# Sequence changes in an antibody Fv designed against FliS

The target was the flagellar export chaperone FliS from Limnobacter.

Target sequence (residues cited without a prefix): MNAFDVNVDIARMYGAKAYKSVDLNTAVISATPHGLITMLMDEAIKRMRLAVIHMEERRYAEKGTCIGKAIQIIQDGLMAALNMEEGGEIALRLKGLYEYTTQQLVLSSARNDPALLQVCIDIMGEIRAGWVEIAHVADSAAKSASAGV

Starting Fv (heavy chain H: and light chain L:, each numbered sequentially): VH: DVQLQESGPSLVKPSQTLSLTCSVTGDSITSLLWSWIRKFPGNRLEYMGYVLDPRYLYYNPSLKSRISITRDTSKNQYYLDLNSVTTEDTATYYCANYNLKYWGQGTLVTVSA VL: DIVLTQSPATLSVTPGNSVSLSCRASQSVDFSLHWYQQKSHESPRLLIKYSFFLQSGIPSRFRGRGRGTRFRLSINSVETEDFGMYFCQQSYQTPRTFGGGTKLEIK

Backbone model:
């Protein structure tokens, strides 16, 4: 049993729900389902990293905005898109991690605590790393289907 | 790739200050948290603390006011100072990033008269 | 402080057999439990983050599970390179703490 099997289960969890949870615009419409989730993860991480910088610079209003957007992406994008019916144990684990991360983001903002923010970045980084590892499987299947035309 | 390397003396006399340097390559140390950890004889590991900048740092209460962790962003280095050492401070000292993924190779510091 | 208790202290195994290492926390750490391997004269090597995320470059025979206070590291079909010390570590609450370790040795 390898890491591949766990990461493939993660991909199944975001199928059709990914499109429903993402605000559609021109760039988003052209992305694969896998790519849409990757973009949400990247934006959440970017916002959290910016929040650390804003804390260091004592720009607390900008920090709050960044954390608020990260929470929105996690709750309304990533967690809401989870397929709890087909995702099994992995979906439950991810939901627990998203809930924990959101709670720590709130605490980090309230306390101006960059170490709590770093925990959140780390968790999202691990989820993203697993998600990206299966990109070649998901993209190859999609390209094979379209190449048949 | 991020690499960390500890440097400093391998032998320190009791009551002196243990001073170590961590040199970081492959990434800037700004806006990131950096840690010191030590491993005692008998395989007990202790998290010592972290630094971002002087306002955002953490020291393990077990070390009280003996510990100081500082950084020099122009050298991309951060430092450990441990005051008033005793033989109980004999350990292998590691620098690592905050999430403990990247570790230095470790440096054994013996505290002995 | 959150105390992490690892058991057994020493585990003797013949290569090819499977093992399971235990880590128990004195209070809930949710998923914030990580596993490290350390061989003689080396720095700790991160195996698993947040209970179940296998790190890049770590063989898939390693698997983690658990949430809250009870965690396990499984190694299917132990290989000779797997012998050494294994530590759990929690990042749920400061101070971050480590377990006392399990020594995995050849039978």
């Amino acid at each position: 049993m390898n890491a591949f099997d766990v990461n493939v289960d993660i991909a199944r969890m975001y199928g059709a729900k990914a499109y429903k949870s993402v605000d559609l615009n021109t760039a988003v419409i052209s992305a694969t389902p896998h790519g849409l989730i990757t973009m949400l993860m990247d934006e959440a991480i970017k916002r959290m990293r910016l929040a650390v910088i804003h804390m260091e610079e004592r720009r607390y209003a900008e920090k709050g905005t960044c954390i608020g957007k990260a929470i929105q992406i996690i709750q309304d994008g990533l967690m809401a898109a989870l397929n709890m019916e087909e995702g099994g144990e992995i979906a439950l684990r991810l939901k627990g991690l998203y809930e924990y991360t959101t709670q720590q983001l709130v605490l980090s903002s309230a306390r101006n605590d960059p170490a709590l923010l770093q925990v959140c970045i780390d968790i999202m980084g691990e989820i993203r790393a697993g998600w990206v590892e299966i990109a070649h499987v998901a993209d190859s299947a999609a390209k094979s289907a379209s190449a048949g035309v | 790739d991020v690499q960390l390397q500890e440097s400093g003396p391998s032998l320190v006399k009791p009551s002196q200050t243990l001073s170590l340097t961590c040199s970081v390559t492959g990434d800037s140390i700004t806006s990131l948290l950096w840690s010191w950890i030590r491993k005692f004889p008998g395989n007990r590991l202790e998290y010592m603390g972290y630094v971002l900048d002087p306002r955002y740092l953490y020291y393990n209460p077990s070390l009280k006011s003996r510990i100081s962790i500082t950084r020099d962003t122009s050298k991309n280095q951060y430092y450990l100072d441990l005051n008033s050492v005793t033989t109980e401070d004999t350990a292998t000292y590691y620098c690592a990033n905050y999430n403990l993924k990247y570790w230095g190779q470790g440096t054994l510091v013996t505290v002995s008269a | 402080d959150i105390v992490l208790t690892q058991s057994p202290a020493t585990l003797s195994v013949t290569p090819g057999n499977s093992v399971s290492l235990s880590c128990r926390a004195s209070q809930s750490v949710d998923f914030s439990l990580h596993w490290y391997q350390q061989k003689s004269h080396e720095s700790p090597r991160l195996l698993i983050k947040y209970s179940f995320f296998l790190q890049s470059g770590i063989p898939s025979r390693f698997r983690g599970r658990g949430r809250g206070t009870r965690f396990r590291l499984s190694i299917n079909s132990v290989e000779t390179e797997d012998f050494g010390m294994y530590f759990c570590q929690q990042s749920y609450q400061t101070p971050r703490t480590f377990g006392g370790g399990t020594k995995l040795e050849i039978k």

All structures, and the effect of every change, were inferred from computational predictions rather than measured.

## Mutant 1

With H:L52Y in CDR-H2 and H:Y98H in CDR-H3, the Fv was expected to be a weaker binder than the start, which remained the working design. H:Tyr52 kept the leucine's contact with Pro114 and added a hydrogen bond to Glu56. However, H:Tyr98 had rested against Ala115 and Gln118, whereas the smaller histidine only grazed Gln118. That lost packing may have outweighed the new bond.

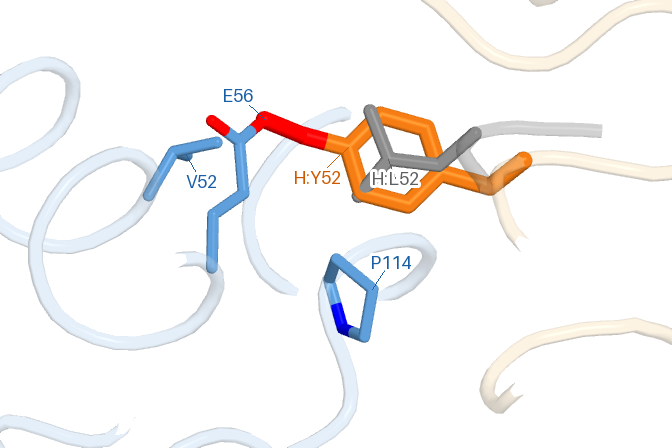
H:L52Y (old side chain gray, new orange) is shown with target residues Val52, Glu56 and Pro114 (blue). Dashes in these pictures mark polar contacts in a single prediction; a bond that most other predictions lack is treated as absent in the text.

## Mutant 2

Combining H:L52Y and H:Y98H with L:S91N and L:R96Y in CDR-L3 gave a predicted stronger binder, which became the working design. H:Tyr52 again bonded to Glu56, and H:His98 now formed a hydrogen bond with Asp122. Only the light-chain pair distinguished this mutant from the first, yet L:Asn91 merely brushed Val119, and L:Tyr96 Ala115. Their benefit was probably indirect, perhaps through repositioning of the histidine.

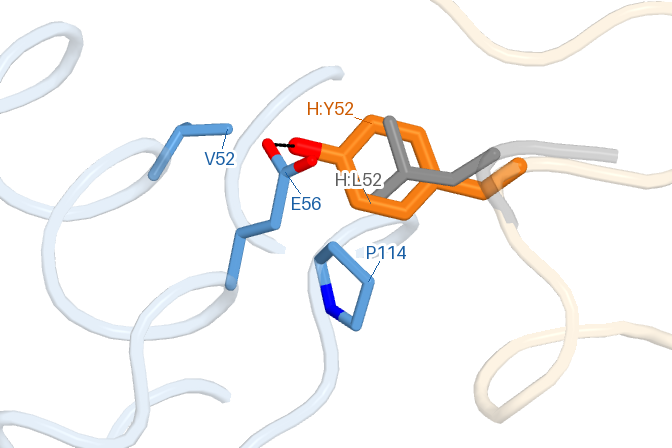
H:L52Y is shown with Val52, Glu56 and Pro114.

## Mutant 3

Two glycines, H:L32G in CDR-H1 and L:S32G in CDR-L1, were expected to make a stronger binder and were carried forward. The heavy-chain change removed a marginal contact with Gln118, and the light-chain change gave up a hydrogen bond and packing with Tyr100. These losses did not explain the gain, although glycine's backbone freedom may have let the loops settle better.

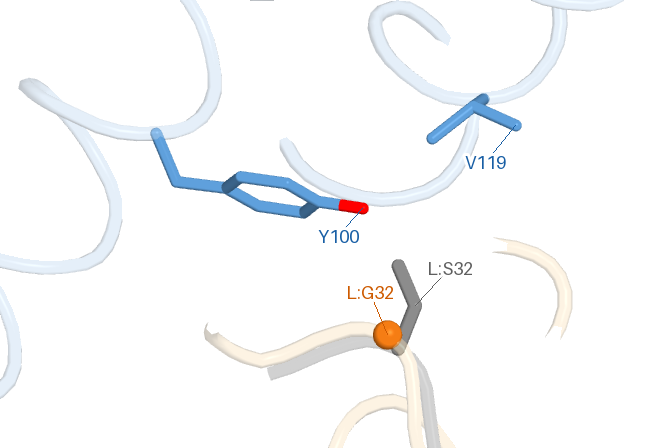
L:S32G is shown with Tyr100 and Val119.

## Mutant 4

A weaker binder was expected from L:D30Q and L:F31V in CDR-L1, and neither was kept. L:Gln30 stayed against Tyr100 and gained a hydrogen bond to Gln103. L:Phe31 had covered Gly96, Leu97 and Tyr100, but valine missed Gly96, as did framework residue L:Arg67. Glycine leaves a shallow hollow on a helix, which a flat ring probably covered better than a short, branched side chain.

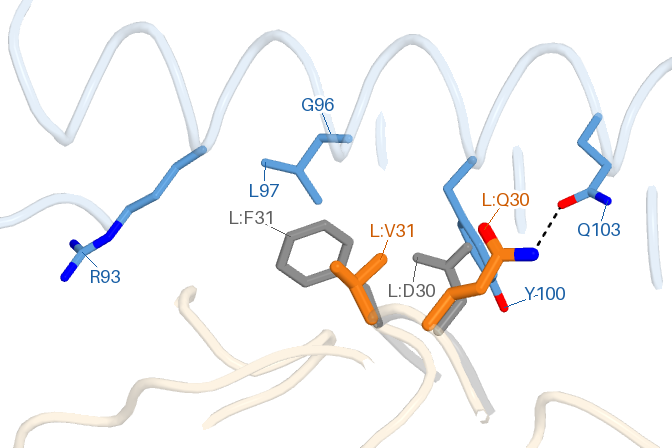
L:F31V and L:D30Q are shown with Gly96, Leu97, Tyr100 and Gln103.

## Mutant 5

L:F31I, paired with L:Y92H in CDR-L3, was expected to weaken binding and was discarded. L:His92 preserved the tyrosine's packing against Tyr100 and added a hydrogen bond to it. Isoleucine, like valine, reached Leu97 and Tyr100 but not Gly96, suggesting that hydrophobicity alone was insufficient at L:31.

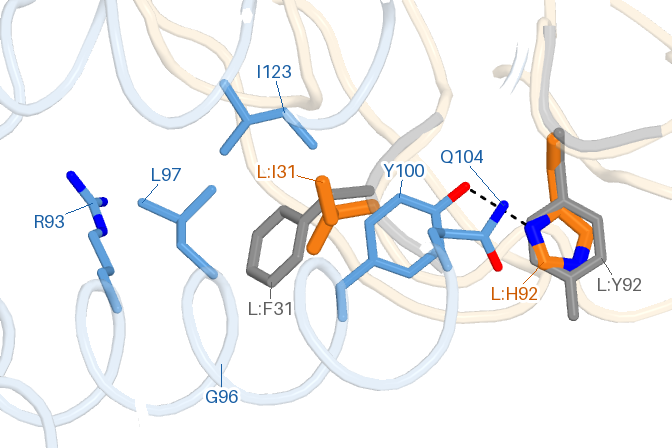
L:F31I and L:Y92H are shown with Gly96, Leu97 and Tyr100.

## Mutant 6

The mutant carrying H:Y56W in CDR-H2 and L:Y92F was expected to be a comparable binder, so the working design stood. H:Tyr56 had contacted Pro114 and hydrogen-bonded to the Met55 backbone. Tryptophan lay against Met55, Glu56 and Pro114 and bonded to the Asn112 backbone instead, plausibly an even exchange. L:Phe92 still met Tyr100 without the hydroxyl.

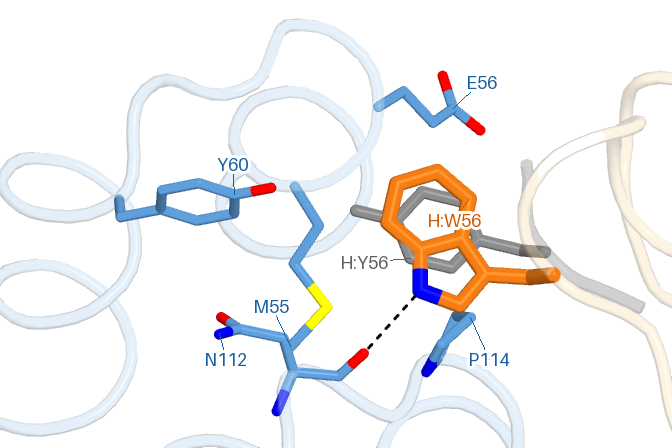
H:Y56W is shown with Met55, Glu56, Asn112 and Pro114.

## Mutant 7

L:Y50I and L:F52E in CDR-L2 were expected to give a far weaker binder and were rejected. L:Tyr50 had lain against Val119, Asp122 and Ile123, hydrogen-bonding to Asp122, while L:Phe52 leaned on Arg93. The mutant could not be placed reliably on the target, so its contacts were unknown. One or both rings probably helped anchor the loop.

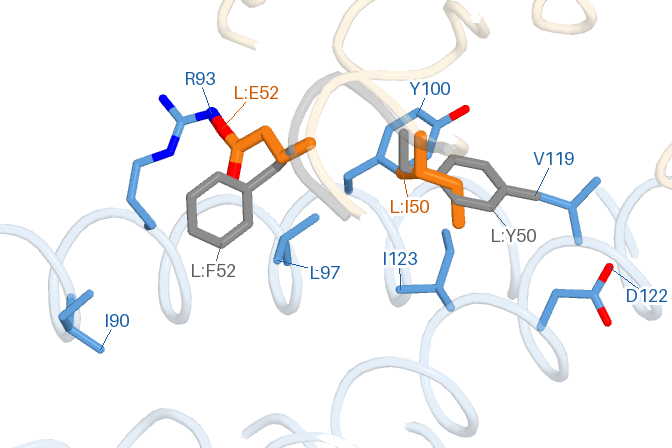
L:Y50I and L:F52E are shown with Arg93, Val119, Asp122 and Ile123.

## Mutant 8

Together, H:Y52V, L:F31Y, L:G32A and the framework change L:K49Y yielded a predicted weaker binder, which was dropped. The Fv adopted a different pose. H:Val52 met Val119 instead of Glu56 and Pro114, L:Tyr31 moved to Ile53, L:Ala32 had no stable contact, and L:Tyr49 met Glu56. Losing the salt bridges from L:Lys49 to Asp122 and Glu126 may have contributed, but no single change could be blamed.

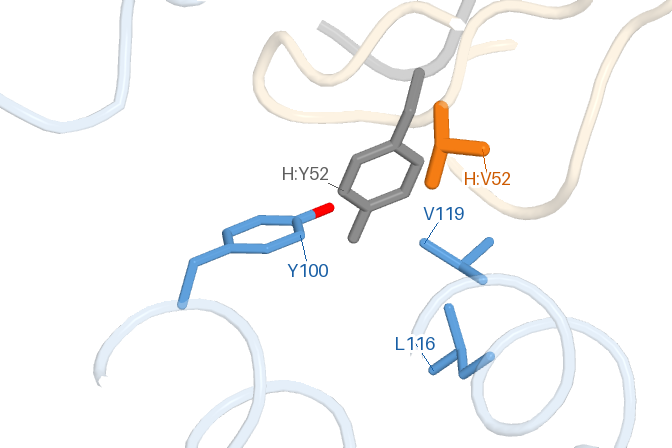
H:Y52V is shown with Tyr100, Leu116 and Val119, with the old binder superimposed on the new pose.

## Mutant 9

Binding was expected to be weaker after H:Y50V and H:Y56N in CDR-H2, and the working design was retained. Valine lost the tyrosine's contact with Ala115. H:Asn56 still touched Pro114 but made no bond to the Met55 backbone, probably because it was too short. L:Arg67 also left Gly96.

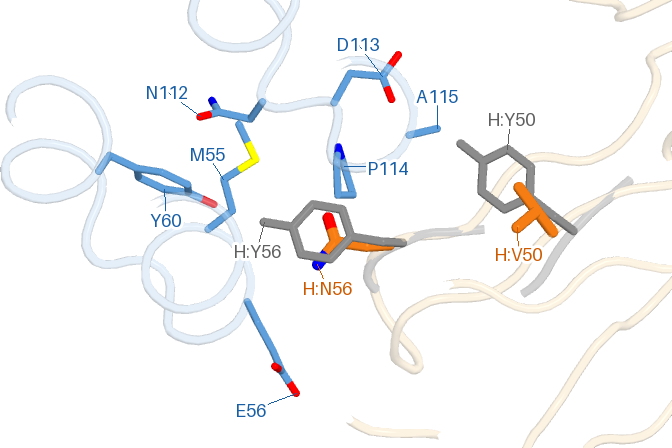
H:Y56N and H:Y50V are shown with Met55, Pro114 and Ala115.

## Mutant 10

H:Y56F with L:Y92I was expected to make a weaker binder and was not adopted. Phenylalanine kept the Pro114 contact but lacked the hydroxyl needed to bond to Met55. L:Ile92 still met Tyr100, although L:Phe31 no longer did. Either loss could have accounted for the result.

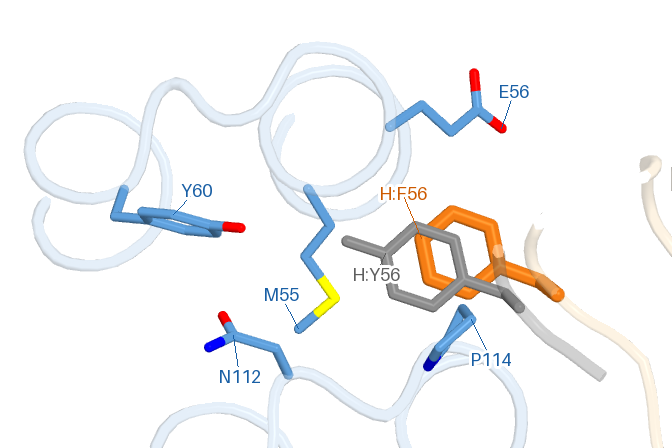
H:Y56F is shown with Met55, Glu56 and Pro114.

## Mutant 11

Introducing L:F31S and, in CDR-L2, L:F53R produced an expected weaker binder, which was set aside. Both phenylalanines had contacted Leu97, with L:Phe53 also covering Glu126 and Ile127. In the altered pose, L:Ser31 scarcely reached Ile53, and L:Arg53 lay against Glu56 and bonded to its backbone. Polar side chains probably suited the hydrophobic patch around Leu97 poorly.

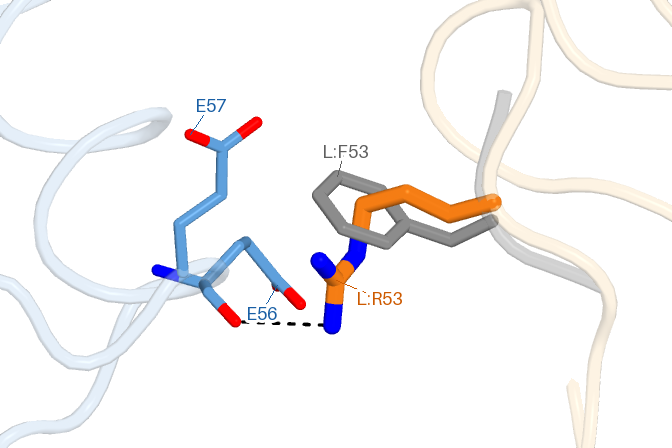
L:F53R is shown with Glu56 and Glu57, with the old binder overlaid on the new pose.

## Mutant 12

The H:Y56I and L:G32A mutant was expected to be a weaker binder and was not kept. Isoleucine retained Pro114 but could not bond to the Met55 backbone, again suggesting a role for a hydrogen-bond donor there. L:Ala32, like glycine, only skimmed Tyr100. However, L:Phe31 lost Tyr100 and L:Arg67 lost Gly96, so the added methyl may have disturbed its neighbors.

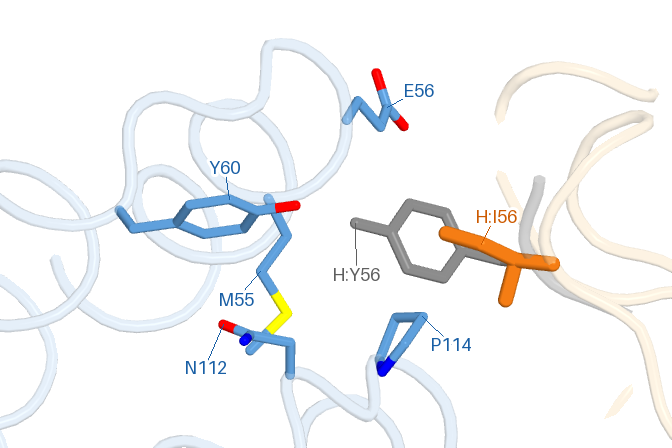
H:Y56I is shown with Met55, Glu56 and Pro114.

## Mutant 13

A far weaker binder was predicted for L:G32F with L:F52Y, and both were discarded. These positions had faced Tyr100 and Arg93, respectively, but the Fv now sat differently, with L:Phe32 against Lys69 and Ile73 and L:Tyr52 just reaching Leu36. A bulky ring at L:32 may not have fitted the original arrangement, though its effect was not isolated.

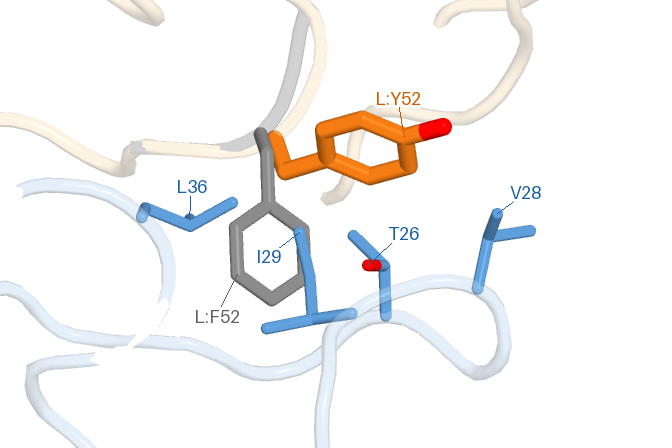
L:F52Y is shown with Thr26, Val28, Ile29 and Leu36, with the old binder superimposed on the new pose.

## Mutant 14

H:Y52L, L:K49R, L:F52Y and L:N91D were expected to make a much weaker binder and were rejected. H:Leu52 still touched Glu56 and Pro114 but lacked the hydrogen bond, and H:Leu33 lost Gln118. L:Arg49 kept both salt bridges, L:Tyr52 added a hydrogen bond to Arg93, and L:Asp91 remained marginal at Val119. These modest differences did not explain so large a decline. One possible cost was the new carboxylate facing a helix that carried Asp122 and Glu126.

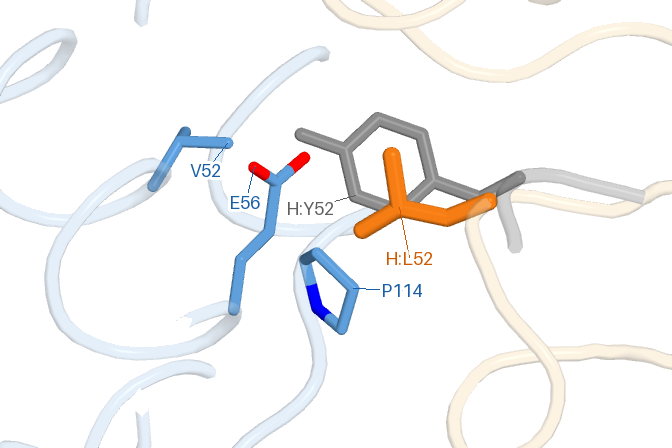
H:Y52L is shown with Val52, Glu56 and Pro114.

## Mutant 15

With H:L33P in CDR-H1 and H:D53N in CDR-H2, the Fv was expected to be a stronger binder, and both changes were kept. Proline preserved the leucine's contacts with Ala115 and Gln118. H:Asp53 had placed a negative charge near Glu56, a likely repulsion that neutral asparagine removed. H:Tyr52 meanwhile left Glu56 to lie against Ala115 and Gln118, hydrogen-bonding to the latter. Charge relief, repacking or both may have helped.

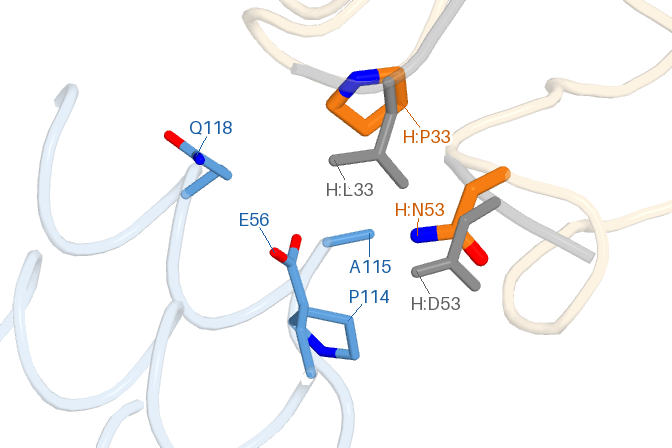
H:L33P and H:D53N are shown with Glu56, Pro114, Ala115 and Gln118.

## Best design and favored features

Mutant 15, which also carried the changes from mutants 2 and 3, was the best design. Its interface was predicted with confidence, and it was expected to be a far stronger binder than the start.

Final sequence: VH: DVQLQESGPSLVKPSQTLSLTCSVTGDSITSGPWSWIRKFPGNRLEYMGYVYNPRYLYYNPSLKSRISITRDTSKNQYYLDLNSVTTEDTATYYCANHNLKYWGQGTLVTVSA VL: DIVLTQSPATLSVTPGNSVSLSCRASQSVDFGLHWYQQKSHESPRLLIKYSFFLQSGIPSRFRGRGRGTRFRLSINSVETEDFGMYFCQQNYQTPYTFGGGTKLEIK

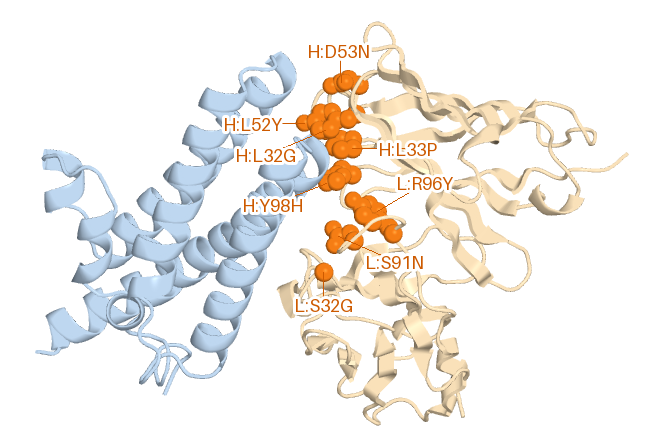
The final complex is shown with the target pale blue, the binder pale orange and side chains differing from the start as orange spheres.

Because changes were made in groups, preferences at single positions remained inferences. On the light chain, the predictions favored aromatic rings against the target helices: L:Phe31 over Gly96, Leu97 and Tyr100, L:Phe52 and L:Phe53 around Leu97, and tyrosine or phenylalanine at L:92 against Tyr100. The acidic pair Asp122 and Glu126 was matched by the positive charge of L:Lys49 and by hydrogen bonds from L:Tyr50, L:Gln55 and H:Asn99. L:Arg67 paired with Glu99.

On the heavy chain, they favored H:Pro33, H:Tyr50 and H:Tyr52 around Pro114, Ala115 and Gln118, a neutral residue at H:53, and an aromatic at H:56 able to donate a hydrogen bond to the target backbone. Glycine at both H:32 and L:32, and L:Asn91 with L:Tyr96, were favored as pairs despite little direct contact.

The predictions argued against trading interface rings for small, branched or charged side chains, adding bulk at L:32, and placing negative charge near the target's acidic residues. An extra hydrogen bond repeatedly failed to rescue a mutant that had lost aromatic packing.